# Walking through a minibinder design against KWG Leptospira

The target was KWG Leptospira, a protein from Prevotella, possibly represented here by a single domain. Every structure and every effect on binding below came from computation rather than experiment.

Target sequence: MEQKHIKTNILRKYFALSLISIALFFTNCAHTDSRLFVAEKNNLYGYVNAKGDTVVACKYLCSYTDTIVRIGFVGDNSGKIRCIDNKGNMLFYVFNFDNGPDYPSEGYFRIMDSNELFGFADTRGNVVIKPQYKFANPFKDGKAKVTNTGQKITADTISESHWHWASNNWFFISHKGKKLLSK

Starting binder: MPGEVYSRAYTKMYKALLEKLKELAEKLEKDPGNKKLQKQYAYTAIDIKATIKRLERGNPFAR

Modelled complex:
Amino acid sequence: MEQKHIKTNILRKYFALSLISIALFFTNCAHTDSRLFVAEKNNLYGYVNAKGDTVVACKYLCSYTDTIVRIGFVGDNSGKIRCIDNKGNMLFYVFNFDNGPDYPSEGYFRIMDSNELFGFADTRGNVVIKPQYKFANPFKDGKAKVTNTGQKITADTISESHWHWASNNWFFISHKGKKLLSK
Amino acid sequence: MPGEVYSRAYTKMYKALLEKLKELAEKLEKDPGNKKLQKQYAYTAIDIKATIKRLERGNPFAR
Repeated sequence: MEQKHIKTNILRKYFALSLISIALFFTNCAHTDSRLFVAEKNNLYGYVNAKGDTVVACKYLCSYTDTIVRIGFVGDNSGKIRCIDNKGNMLFYVFNFDNGPDYPSEGYFRIMDSNELFGFADTRGNVVIKPQYKFANPFKDGKAKVTNTGQKITADTISESHWHWASNNWFFISHKGKKLLSK
Repeated sequence: MPGEVYSRAYTKMYKALLEKLKELAEKLEKDPGNKKLQKQYAYTAIDIKATIKRLERGNPFAR
């Protein structure tokens, strides 16, 4: 009778320890919601977190991203597109293509610095190729055509938003920014 | 269902471009040979097509 009592108490002890380990395991798997949700005040845009706390004050002229998972895009007072992260930090400017932030091609999109030089970031907001080119085309077939010279040529006098870049010194770069020597 | 929109800004942009296109169409009915209005109409149609493409693609940054 005493040995049965001792075995039962030992099993309860191990069962309780197992339940504690399971509970700790579940709490370690809990997700935090780091998303930001667009907010509007007086026709200006900002972002709140899942708790409703303001993370980005309503100060941007437009929002291109209703829900920020990792990165999102806003229009600032100078008419430039900014990329911001899910903590509200400004990362870089973004090339304005077809009335919005540049669309990823091969996982990369065109970014800009304050001097309007072109680089590339991935869809998580990591700068892969720092801003350094005067103009850049999107990635296609594992490479991007870029230049350190040239100028904007407007298609006609009616629309400033319809233009192309003209240069006599284009070259190719890889996804890692390595200059490719073959034509 | 049509693709999810990642920003209501593109819906607002689409509606504004449609309003502009309707206005240009009315002006062209009165002056159909006007080359300036024809080009404005063509550029507005191009901008509408680009905006529709964004509305269809969804959010490429939601991963």

The 63-residue binder had two helices and a trailing loop. Helix 1 lay along target S63 to D66, with binder R8 forming a salt bridge to D66. On helix 2, binder Y43 rested among target D156, I158, S159 and H162, while binder R54 hydrogen-bonded to the backbone of target F97, D98 and P101. In the binder's tail, F61 sat on a largely hydrophobic target patch.

Each candidate was built on the best design so far and compared with it. Substitutions always refer to the binder.

## 1. R63H

R63, the binder's last residue, made a backbone hydrogen bond to target R70. With R63H in place, predicted binding was about the same, and the starting design stayed. Histidine only brushed target V69, R70 and R124, suggesting that the original bond contributed little.

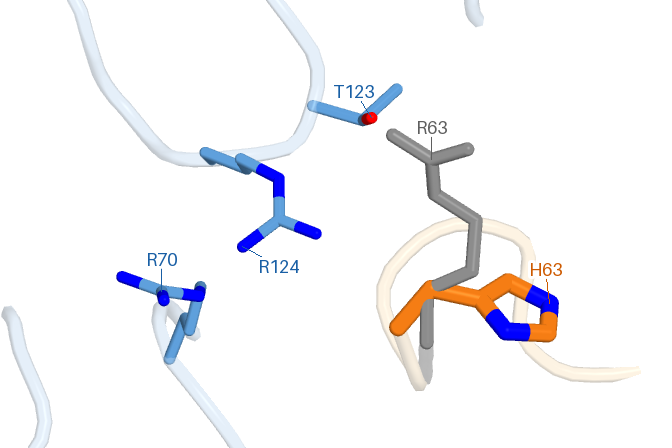
R63H near target R70, T123 and R124, with the old side chain gray, the new one orange and target residues blue. Here and below, any dashes link polar atoms that lie close in one sampled model; some don't hold up in repeat predictions, and the text doesn't count them.

## 2. Y43K, R54W and N59Q

Binder Y43 and R54 held their helix 2 contacts, while N59, in the tail, grazed target T65 and T67. Together, these substitutions were predicted to be highly detrimental and were discarded. No reliable bound arrangement emerged. Losing an aromatic ring and arginine's hydrogen bonds at once could explain this, but no single substitution could be blamed.

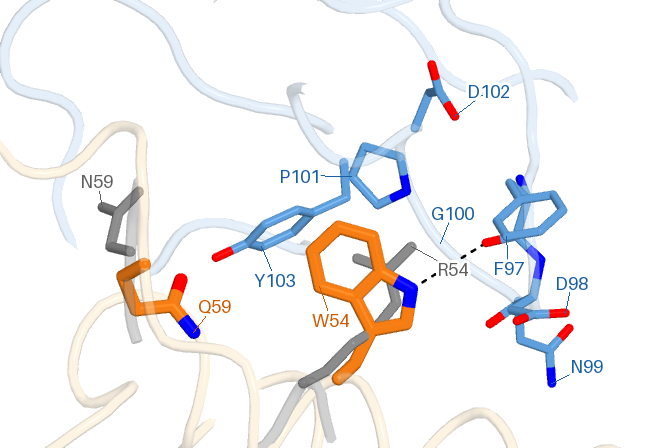
R54W and N59Q, with target residues F97 through Y103.

## 3. R54T and G58L

Binder R54 bonded to the target backbone, whereas G58, at the start of the tail, had no lasting contact. Once both were replaced, the candidate became a much weaker binder in the model and was dropped. Its placement was uncertain. Threonine lacks arginine's reach, and leucine may also have restricted a turn that glycine allowed.

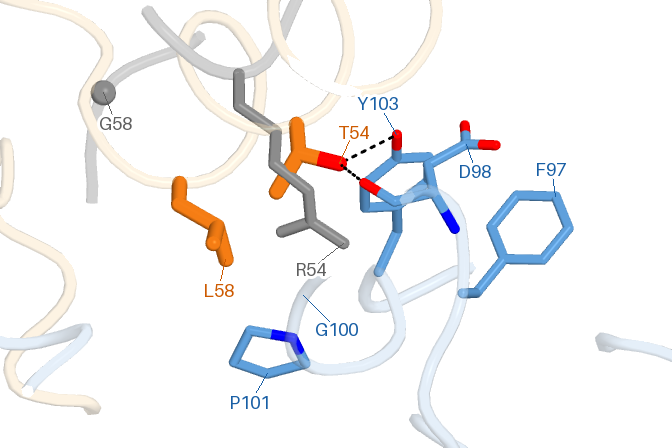
R54T and G58L, with target F97, D98, G100, P101 and Y103.

## 4. Y43Q and R63A

Binder Y43 hydrogen-bonded to target D156 and packed nearby, and R63 bonded to target R70. Predicted binding was impaired, so neither substitution was kept. Q43 barely reached target E160 and H162, A63 only skimmed the surface, and binder R54 lost its bond to target D98. Reduced packing at position 43 was a plausible cause, though it was not isolated.

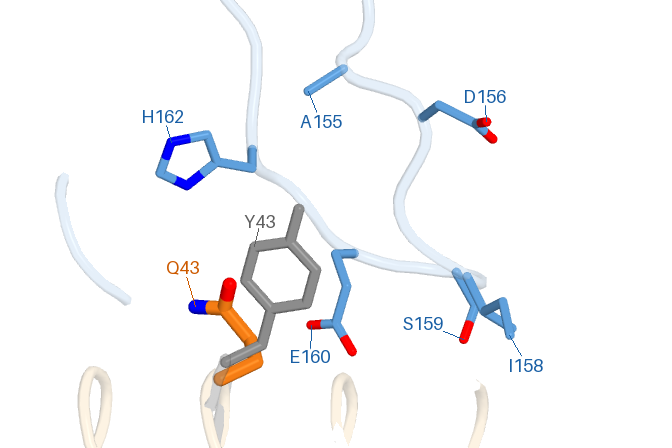
Y43Q beside target A155, D156, I158, S159, E160 and H162.

## 5. R8H

On helix 1, R8 met target D66 through packing, a salt bridge and a backbone hydrogen bond. The R8H variant showed essentially unchanged computed binding and was not adopted. Histidine kept the backbone bond and packing, and replaced the salt bridge with a hydrogen bond. A full positive charge therefore seemed unnecessary here.

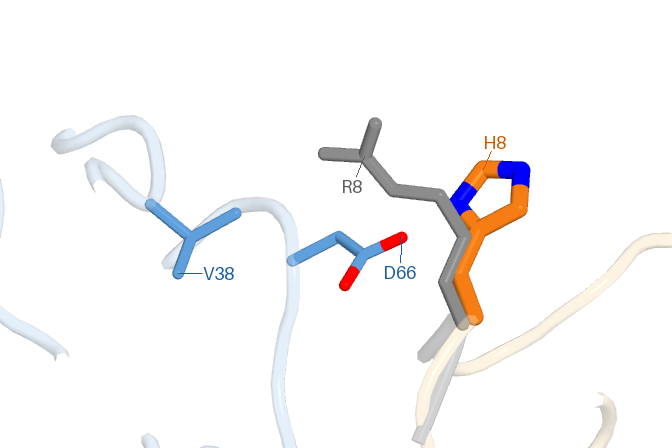
R8H with target V38 and D66.

## 6. A9L, A16S and R57K

On helix 1, A9 grazed target S63 and A16 had no steady partner; on helix 2, R57 leaned on target Y103. The combination was predicted to enhance affinity and became the best design so far. L9 now packed against target C62 and Y64, S16 remained uninvolved, and K57 still touched Y103. Leucine's added hydrophobic contact was the likeliest explanation, although the substitutions were only tested together.

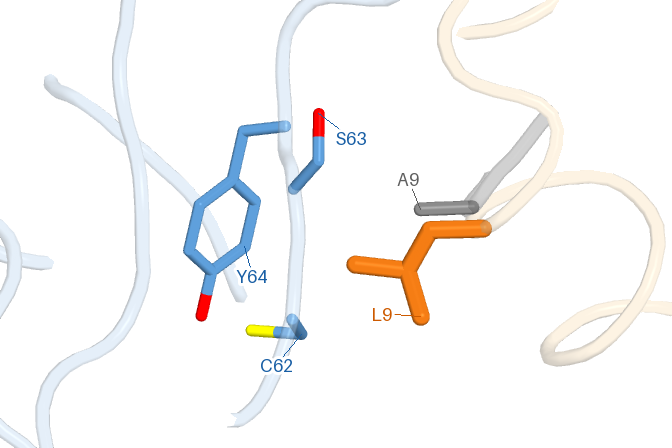
A9L beside target C62, S63 and Y64.

## 7. R8L, R54Q and F61Y

Binder R8 paired with target D66, R54 engaged the target loop from F97 to Y103, and F61 covered target I71, F73, P104, F109 and T123. With these substitutions in place, modelled binding was weaker, and they were set aside. Y61 kept the same partners, but L8 lost the salt bridge and Q54 bonded only to the backbone of target D98. The shrunken network at position 54 may have mattered most.

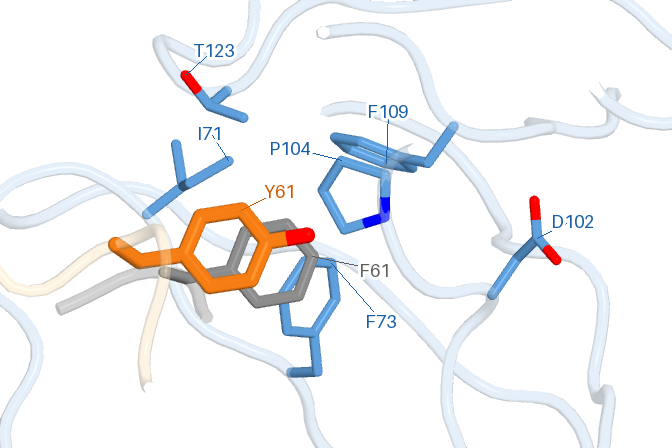
F61Y among target I71, F73, D102, P104, F109 and T123.

## 8. D47T

D47, on helix 2, hydrogen-bonded to target H162. D47T was predicted to be severely detrimental and was rejected. The model could no longer place the binder confidently. This lone substitution showed that the position mattered: threonine probably could not replace the carboxylate as a partner for histidine, and its branched side chain may have suited the helix poorly.

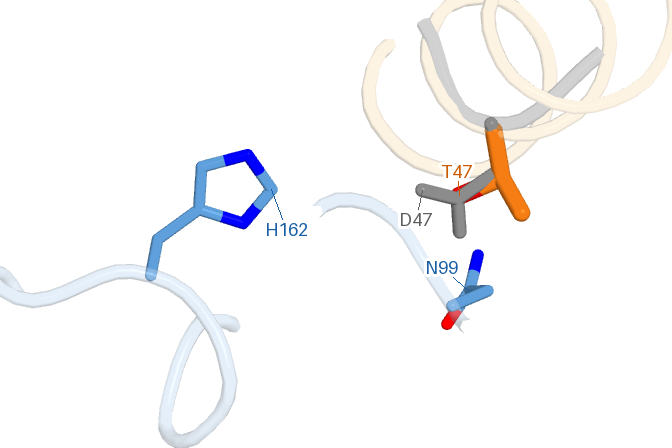
D47T with target N99 and H162.

## 9. Y6N, Q40P and I46A

Binder Y6, on helix 1, now barely met target D66, while Q40 and I46, on helix 2, brushed target I158 and H162 respectively. The resulting candidate was neither tighter nor weaker in the model and was not carried forward. N6 hydrogen-bonded to target S63 and D66, and P40 packed on I158. However, A46 had no steady contact, and binder K39 and Y43 left I158, so gains and losses may have cancelled.

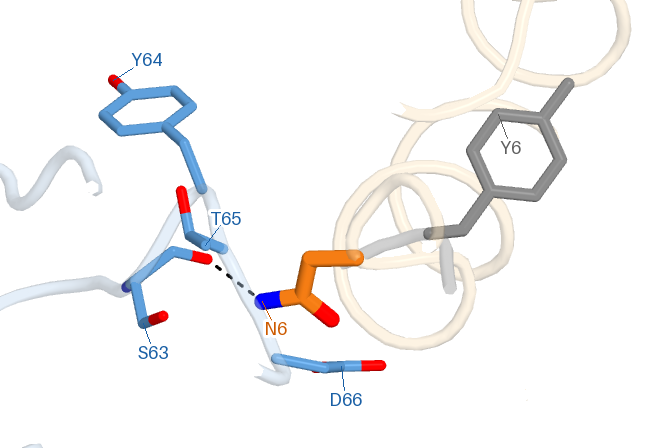
Y6N beside target S63, Y64, T65 and D66.

## 10. Y43L

Binder Y43 hydrogen-bonded to target D156 and packed against it, I158, S159 and H162. Substituting leucine had no net predicted effect, and tyrosine stayed. L43 retained only the packing on H162. Given the earlier candidates carrying lysine or glutamine here, hydrophobic contact with H162 may have mattered more than tyrosine's hydrogen bond.

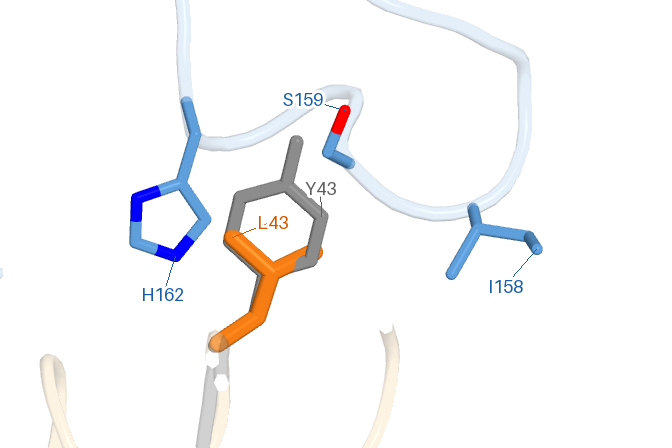
Y43L with target I158, S159 and H162, the old binder overlaid on the new pose.

## 11. K22E and F61W

K22, on helix 1, had no steady target contact, and F61 occupied the hydrophobic patch. This variant showed improved computed binding and became the best design so far. E22 stayed clear of the target, while W61 kept target I71, F73, P104 and F109 and exchanged T123 for P101. Helix 1 also resettled: binder V5 gained target V38 and Y45, and E4 bonded to target D66, while S7 and R8 lost contacts. The larger ring plausibly fitted the patch better, but K22E could have contributed.

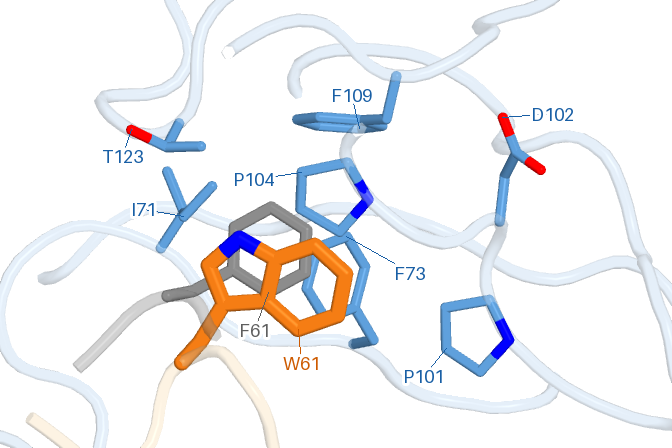
F61W among target I71, F73, P101, D102, P104, F109 and T123.

## 12. M13A, K53Q and R54E

Binder M13, on helix 1, packed on target N99, K53 grazed target Y103, and R54 gripped the surrounding loop. The combination was predicted to lower affinity sharply and was discarded. No dependable pose remained. Glutamate cannot normally donate hydrogen bonds to backbone carbonyls, and target D98 may have repelled it. Lost methionine packing could have added to the cost.

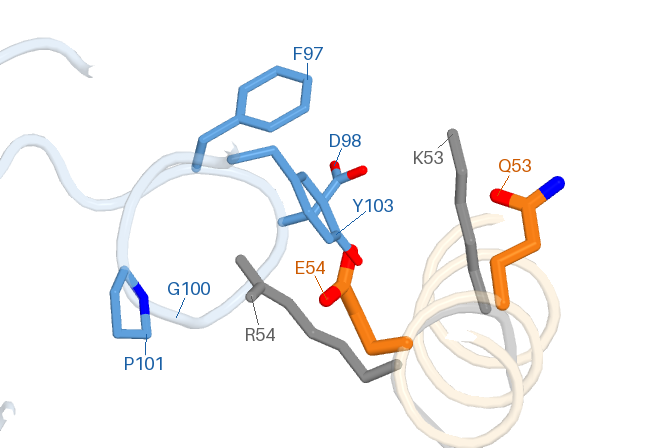
R54E and K53Q with target F97, D98, G100, P101 and Y103, the variant overlaid on the earlier design's pose.

## 13. Y6D, R54Q and R63Y

Binder Y6 rested on target Y64, R54 bonded to target F97, G100, P101 and Y103, and R63 had no steady contact. With all three replaced, predicted binding was far weaker, and the candidate was dropped. Q54 kept bonds to F97 and P101 but lost G100 and Y103, and Y63 found no partner. D6 packed on target Y64 and T65, while binder E4 and V5 lost their recently gained contacts. Both ends of the interface appeared to suffer.

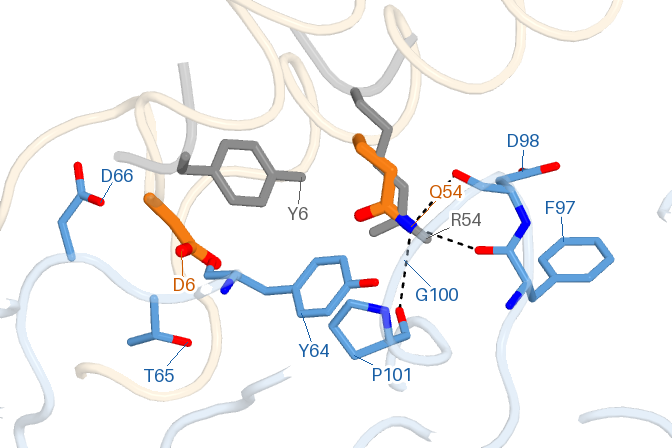
R54Q and Y6D with target Y64, T65, D66, F97, D98, G100 and P101.

## 14. R54E and R63N

Again, binder R54 held the target loop and R63 lay free. The pair was predicted to be strongly detrimental and was not kept. The bound arrangement was too uncertain to interpret. Because position 63 had tolerated histidine and now lacked contacts, charge reversal at 54 was the more likely cause.

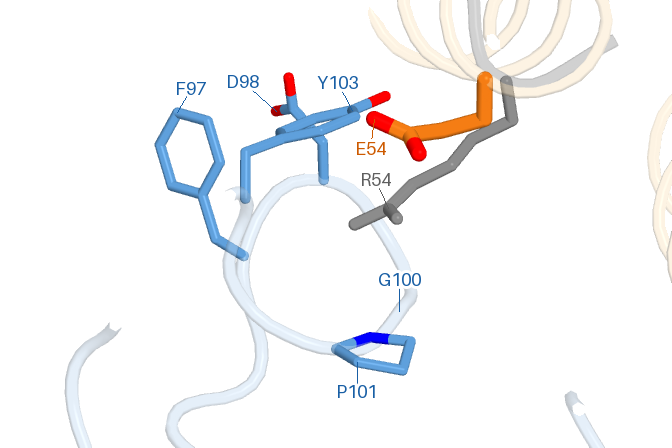
R54E with target F97, D98, G100, P101 and Y103, the variant superimposed on the earlier design's pose.

## 15. L9Q

Binder L9 packed against target Y64. Once glutamine was introduced, the design became a weaker binder in the model, so leucine stayed. Q9 touched target C62 instead of Y64. This single substitution supported the idea that position 9 benefited from a hydrophobic side chain against the tyrosine ring.

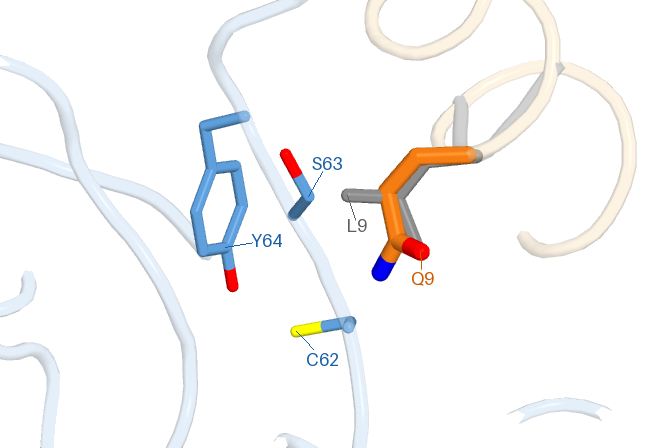
L9Q beside target C62, S63 and Y64.

## 16. V5G and Y6E

Binder V5 packed on target V38, Y45, S63 and D66 and made a backbone bond to D66, while Y6 lay on target Y64. Predicted binding was greatly impaired, and both substitutions were rejected. Each new residue barely met the target, and binder Y10 lost its bond to target N99. Removing valine's packing while adding an acid near D66 probably loosened helix 1.

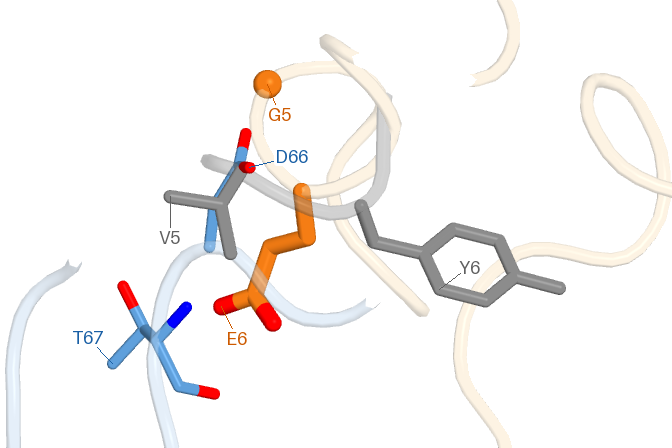
V5G and Y6E near target D66 and T67, the old binder overlaid on the new pose.

## 17. N59D

In the tail, N59 hydrogen-bonded to the backbone of target Y64. The N59D variant showed improved computed binding and became the best design so far. D59 only skimmed target Y64, T65 and D66. Binder L9 regained target C62, but V5, P60 and W61 each lost some packing. The contacts did not explain the gain.

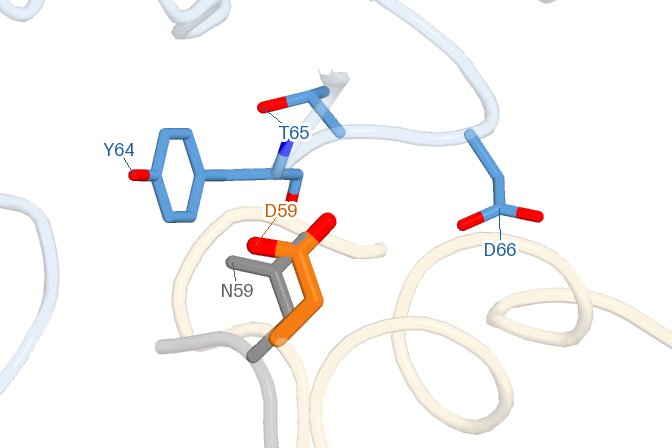
N59D near target Y64, T65 and D66.

## 18. Y6E

Binder Y6 packed on target Y64 and made a backbone hydrogen bond to target D66. Y6E was predicted to lower affinity and was not adopted. E6 preserved both contacts but brought its negative charge close to D66, and binder Y10 lost packing on target N99. Repulsion was the likely reason, consistent with the losses in both earlier candidates carrying an acid here and the tolerance of the one carrying asparagine.

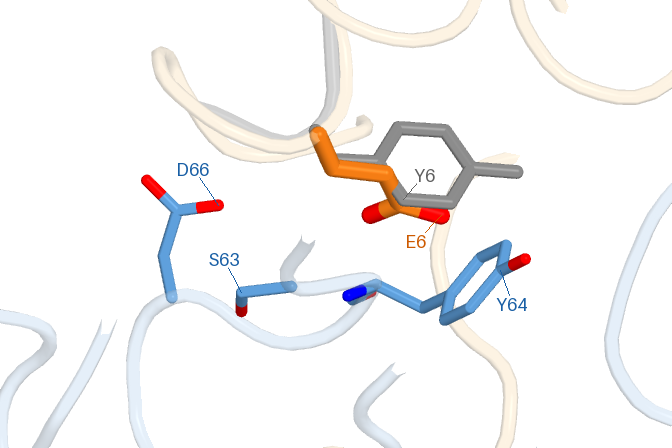
Y6E beside target S63, Y64 and D66.

## The final design

Candidate 17 was the best overall, carrying A9L, A16S, K22E, R57K, N59D and F61W. It was predicted to bind far better than the starting design, with a confidently modelled interface.

Final binder: MPGEVYSRLYTKMYKSLLEKLEELAEKLEKDPGNKKLQKQYAYTAIDIKATIKRLEKGDPWAR

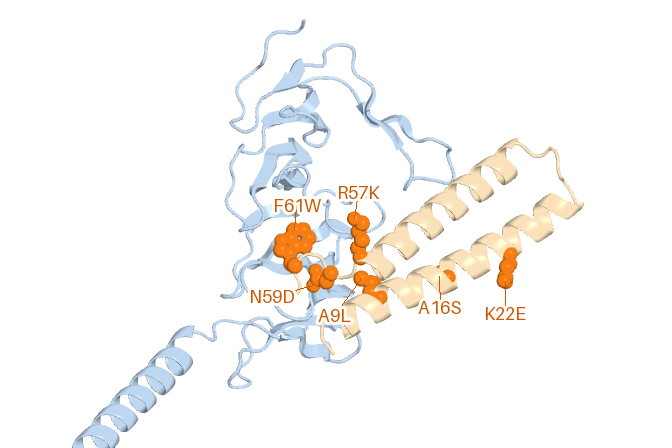
The final complex, with the target pale blue, the binder pale orange and side chains that differ from the start as orange spheres.

## What this target wants from a binder

On helix 1, the predictions favored hydrophobic packing: leucine at position 9 against target C62 and Y64 and, less certainly, valine at 5 against target V38 and Y45. They disfavored glutamine at 9 and an acid at 6, near target D66.

On helix 2, they favored aspartate at 47 to pair with target H162, and arginine at 54, whose long side chain offered hydrogen bonds to the target loop from F97 to Y103. Every candidate replacing R54 fared worse, though each also carried other substitutions. Position 43 accepted tyrosine or leucine against H162, while polar replacements appeared only in candidates predicted to bind more weakly.

In the tail, the predictions favored a large aromatic at 61 over target I71, F73, P104 and F109, with tryptophan in the best design, and aspartate at 59 for unclear reasons. Positions 8 and 63 tolerated histidine. The clearest things to avoid were threonine at 47, an acid at 6 and shortening or reversing the charge of the side chain at 54.